The binder covers a mixed surface of bacterial ribosome-binding factor A: basic side chains on an early helix, acidic and aromatic ones on the neighbouring strands, and the largely nonpolar side of the C-terminal helix. The binder is a helical miniprotein of 94 residues. All structures and outcomes here come from computed models and their interface scores, with nothing measured by experiment.

Target sequence: MSNRVEKLNSEFKRYIAELLQKKVKDPRITEMYTILEVDCDKELTTAKVYVSVYSTDEQRAAQTFLAIKESEPLLRKEIGRSMHIRKVPQFVFIPDTTMKYAQKITELLNEISKD

Starting binder: SMMDRIFKKAQIYVIEKLLNPKDDLDEMEMMDKNRKEFLKELKKLGEVGEYVRGMSEEEYRALGRMFNMVFAILYKLKNKDLEMLKKLYERLLQ

In the starting model, binder helix 2 and the loop before it offer acidic groups to target K13 and R14. Helix 4 crosses the strands and reaches target Y101, which helix 1 also touches, while helix 5 lies against target I105, L108, L109 and I112. Each trial changes the parent sequence, meaning the best binder so far, and is compared with it.

Trial 1, D26S/D32E, scores below the parent sequence. Binder D26 forms a salt bridge with target R14 in the parent, and binder D32 forms one with target K13. Serine removes the first charge, and glutamate holds the second one carbon farther out. The variant cannot be placed reliably on the target, so its contacts are unknown and the two changes cannot be separated.

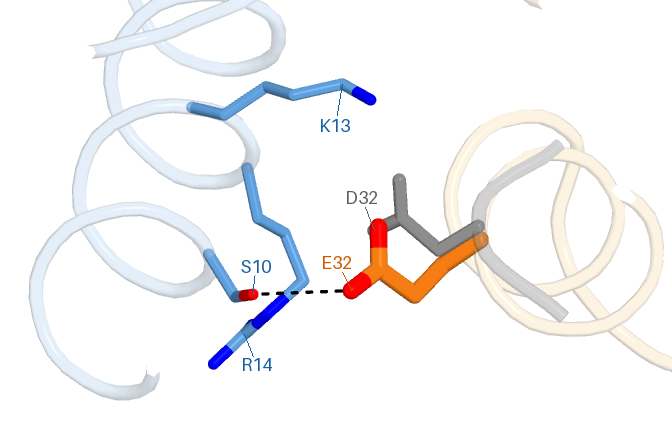
D32E near target S10, K13 and R14, with the old side chain gray, the new one orange and target residues blue. Throughout, dashed lines are the polar contacts of just the one model drawn; the text goes by what most predictions agree on, which may be fewer bonds.

Trial 2, I73F, scores above the parent sequence. In binder helix 4, isoleucine touches target Y54, Y101 and A102. Phenylalanine keeps these and adds target M32 and I105, and nearby binder M69 gains packing and a backbone hydrogen bond with target Y54. The larger ring probably fills the nonpolar space between the sheet and the C-terminal helix more fully. Although binder E29 loses its salt bridge to target R14, I73F is carried forward.

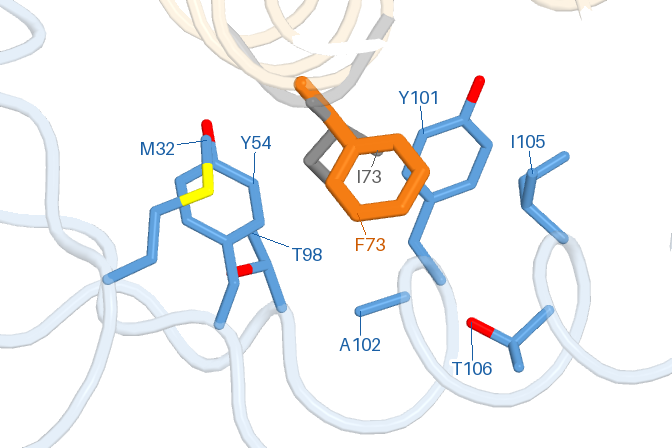
I73F among target M32, Y54, Y101, A102 and I105.

With R65S/D81F, trial 3 falls far below the parent sequence. Binder R65, in helix 4, lies against target L36, E37 and Y50 and pairs its charge with E37, while binder D81 touches target L109 from a loop. Serine has neither arginine's reach nor its charge, which could explain the drop. However, no dependable pose emerges, and neither change is tested alone.

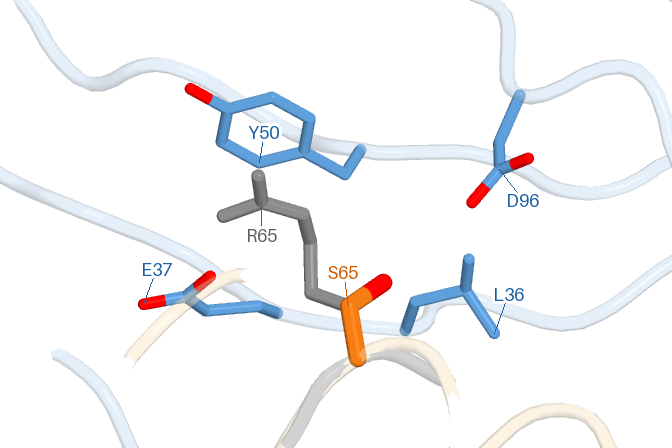
R65S laid onto the earlier pose, beside target L36, E37, Y50 and D96.

Trial 4 makes F7Y/E29D and comes out above the parent sequence. Tyrosine in binder helix 1 rests on target Y101, as phenylalanine does. In helix 2, glutamate only grazes target R14, whereas the shorter aspartate forms a salt bridge with it. Binder F73 loses contact with target M32. The recovered charge pair is a plausible source of the gain, though the tyrosine may contribute. Both changes join the parent sequence.

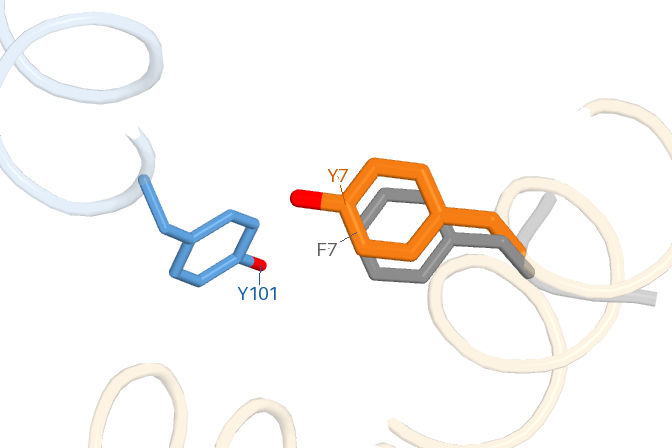
F7Y next to target Y101.

For D29N/Y89V in trial 5, the score is below the parent sequence. Asparagine resembles aspartate in shape but is neutral, and the salt bridge to target R14 fades to a marginal contact. In binder helix 5, valine gives up the slight contact that Y89 makes with target I105 and L108. Other contacts shift in both directions. The result fits a preference for negative charge at binder position 29 without isolating it.

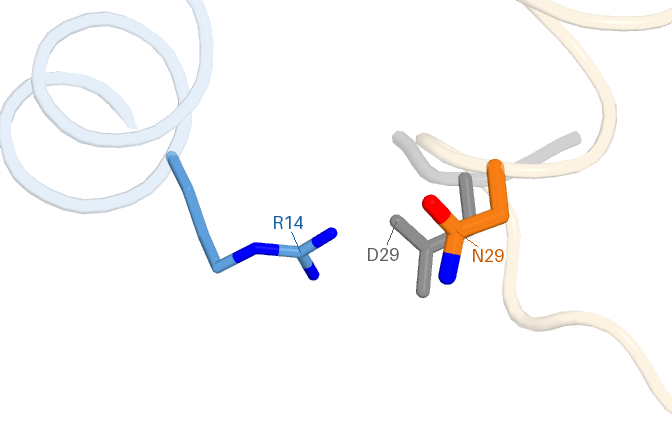
D29N beside target R14.

Trial 6, K87R, scores level with the parent sequence. Neither lysine nor arginine at this site in binder helix 5 touches the target consistently, and the charge is conserved. Lysine stays.

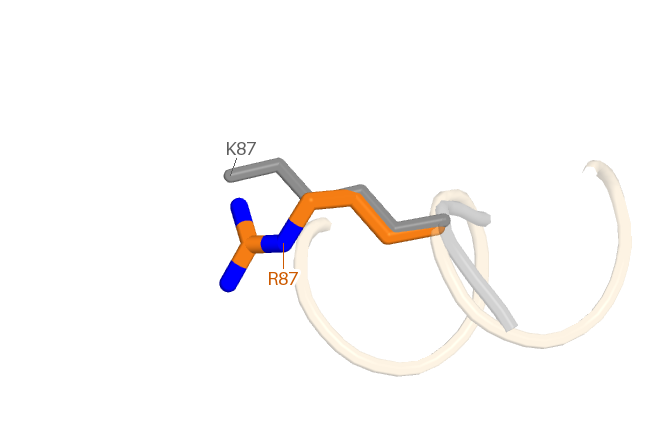
K87R, with no target residue close enough to draw.

Binder E37K puts trial 7 below the parent sequence. This helix 2 position has no lasting target contact before or after. Elsewhere, binder Y89 gains packing on target L108 and binder D81 loses it on target L109. The charge reversal may act indirectly, but the contacts do not explain the decline.

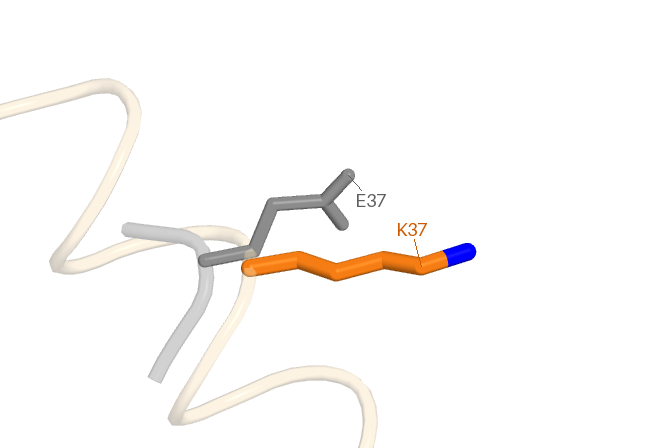
Binder E37K, with no target residue near enough to show.

Trial 8, D29W/M69H, lands far below the parent sequence. Tryptophan lies against target R14 but cannot replace the salt bridge. In binder helix 4, methionine packs against target Y54, T98 and Y101. Histidine keeps Y54, touches target L36 and A102, and hydrogen-bonds to S52 and Y54, but leaves T98 and Y101. The lost charge pair, a polar ring in a largely nonpolar site, or both may outweigh these new bonds.

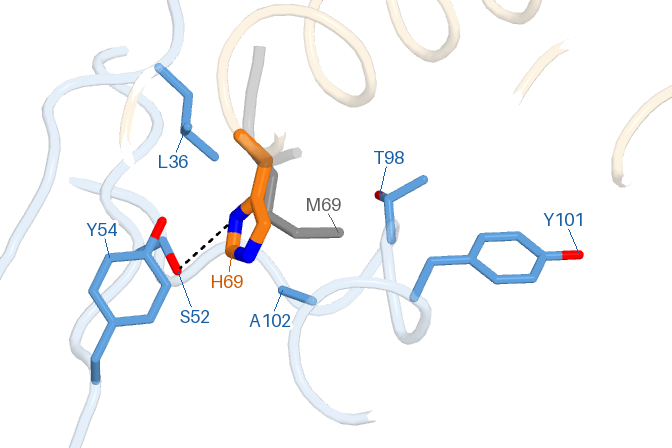
M69H among target L36, S52, Y54, T98, Y101 and A102.

In trial 9, R61G scores below the parent sequence. From binder helix 4, arginine forms salt bridges with both E37 and D39 on a target strand. Glycine loses both and scarcely reaches E37. Binder D4 gains bonds to target Y101 and K104, but these do not make up the difference. The acidic patch seems to need a positive partner, and glycine may also loosen the helix.

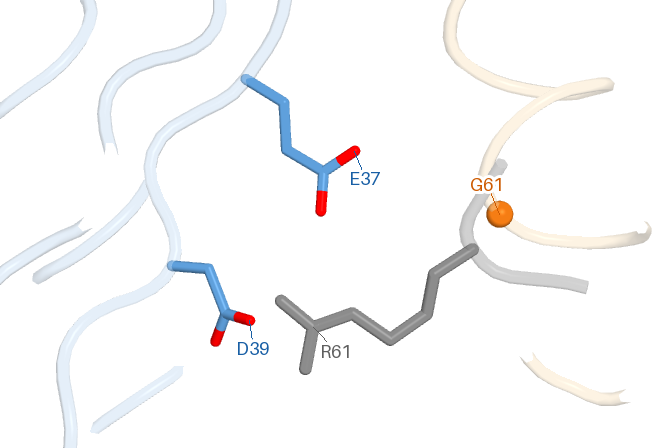
R61G opposite target E37 and D39.

K76N/D81F takes trial 10 above the parent sequence. Asparagine in binder helix 4 touches target M32, as lysine does, while phenylalanine in the loop gives up aspartate's contact with target L109 and finds no stable replacement. The gains appear in binder helix 1: D4 hydrogen-bonds to target Y101, and Y7 to the backbone of target Y101 and I105. A few other contacts are lost, including the salt bridge from binder K36 to target E6. The benefit may come from a small shift in how the binder sits, and cannot be assigned to either change. Both are kept. Since D81F is tolerated here, R65S becomes the likelier cause of the drop in trial 3.

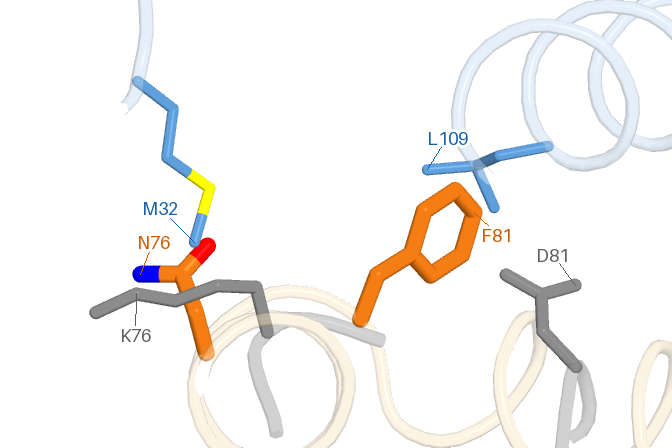
K76N and D81F with target M32 and L109.

Trial 11 tries D32E alone and scores below the parent sequence. The aspartate in binder helix 2 pairs with target K13. Glutamate loses that bridge and ends up near the like charge of target E6. Side-chain length thus appears to matter as well as charge, and the same effect may contribute to trial 1.

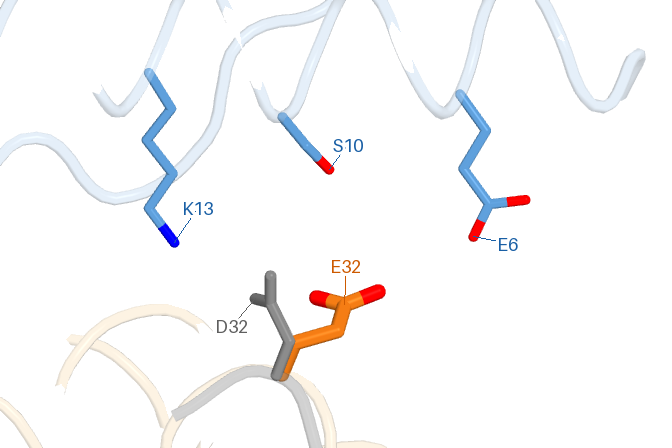
D32E near target E6, S10 and K13.

R91Y, in trial 12, scores far below the parent sequence. Arginine in binder helix 5 forms a salt bridge with target E111, which tyrosine trades for packing on target L108 and I112. Binder Q11 also loses contact with target I105, and binder M69 with target T98. The charge pair is apparently worth more here than added nonpolar contact.

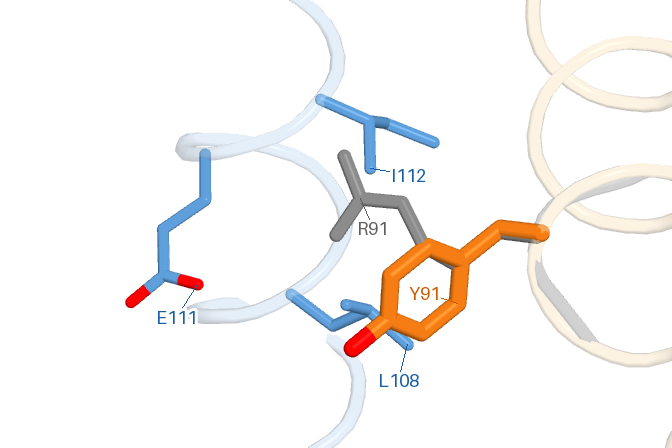
R91Y beside target L108, E111 and I112.

Trial 13 returns to K87R and scores about even with the parent sequence. Binder K87 now touches target I112. Arginine keeps that contact and adds a hydrogen bond to the I112 backbone and a salt bridge to target D115. These bonds lie at the target's very end, where exposure and mobility may limit their value. Lysine is retained.

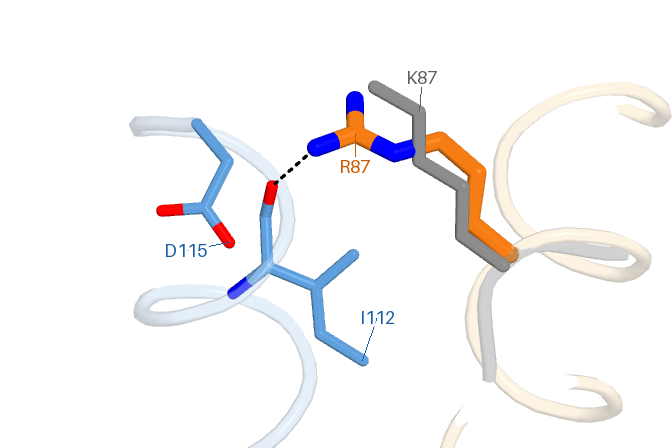
K87R with target I112 and D115.

Trial 14, M2I, drops far below the parent sequence. Neither side chain makes regular contact with the target from the start of binder helix 1. Nearby, however, binder D4 loses its hydrogen bond to target Y101, and binder Y7 swaps its bond to the target I105 backbone for packing. Isoleucine branches close to the backbone and may unsettle this helix, though the contacts hardly account for so large a loss.

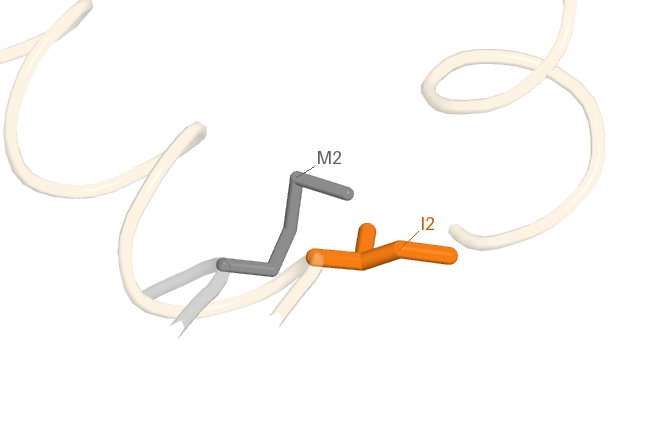
M2I, with no target residue within drawing range.

The pair M2I/F81D leaves trial 15 far below the parent sequence as well. Binder I2 again stays clear of the target, while the restored aspartate regains contact with target L109. The hydrogen bonds from binder D4 and Y7 to target Y101 and I105 disappear. Because M2I alone causes a large drop, this says little about position 81, except that aspartate does not rescue the design.

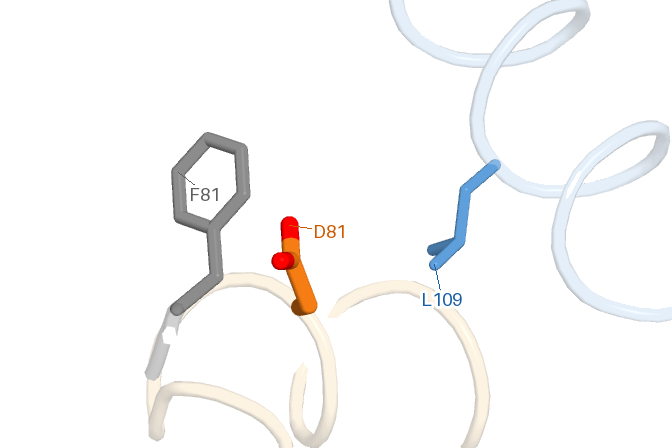
F81D near target L109, with the old binder laid onto the new pose.

Trial 16, A10M/M31Q, scores far below the parent sequence. Binder position 10, in helix 1, has no persistent target contact with either residue. In helix 2, glutamine hydrogen-bonds to target K13, which methionine only brushes, but binder D32 loses its salt bridge to that lysine. Binder Y7 and Q11 also lose interactions with target I105. Glutamine may compete with the charged partner, or the bulkier M10 may displace helix 1, and the trial cannot distinguish these.

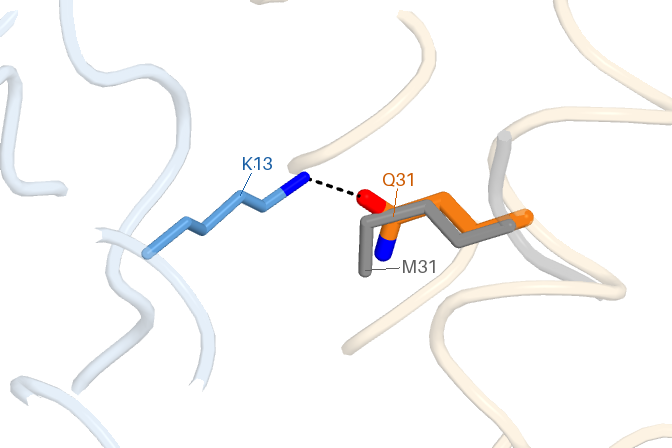
M31Q beside target K13.

The best design overall is the one from trial 10. It carries F7Y/E29D/I73F/K76N/D81F, scores far above the starting binder and has a confidently predicted interface.

Final binder: SMMDRIYKKAQIYVIEKLLNPKDDLDEMDMMDKNRKEFLKELKKLGEVGEYVRGMSEEEYRALGRMFNMVFAFLYNLKNKFLEMLKKLYERLLQ

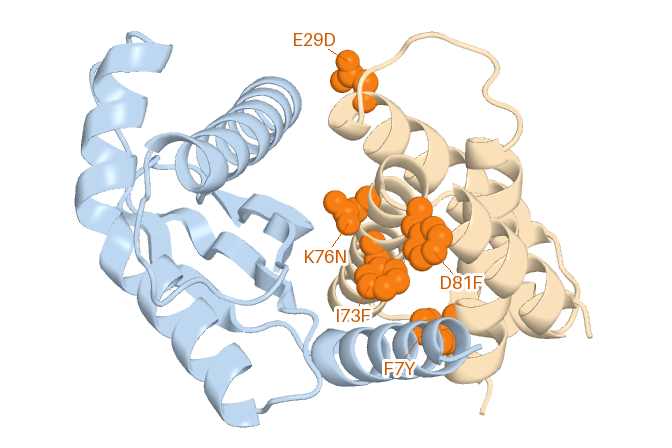
The final complex, with the target pale blue, the binder pale orange and side chains that differ from the start as orange spheres.

On this target, the predictions favor a nonpolar centre bordered by well-placed charges. At the centre, binder position 73 prefers phenylalanine to isoleucine against target M32, Y54 and I105, with the flexible M69 beside it on target Y54, T98 and Y101. Binder L77, M84 and L88 cover the nonpolar side of the C-terminal helix, and D4 and Y7 supply hydrogen bonds, although none of these is changed alone. Target K13 and R14 are best met by acids at binder positions 26, 29 and 32, with the clearest case for aspartate at 32. Arginines at binder 61 and 91 suit target E37, D39 and E111, and R65 probably does similar work at target E37 and D96.

The predictions disfavor trading these salt bridges for aromatic packing or neutral hydrogen bonds, lengthening binder D32, and introducing M2I or E37K, even though those two binder positions lie off the interface. Extra bonds from binder position 87 to the target's tail bring no predicted benefit.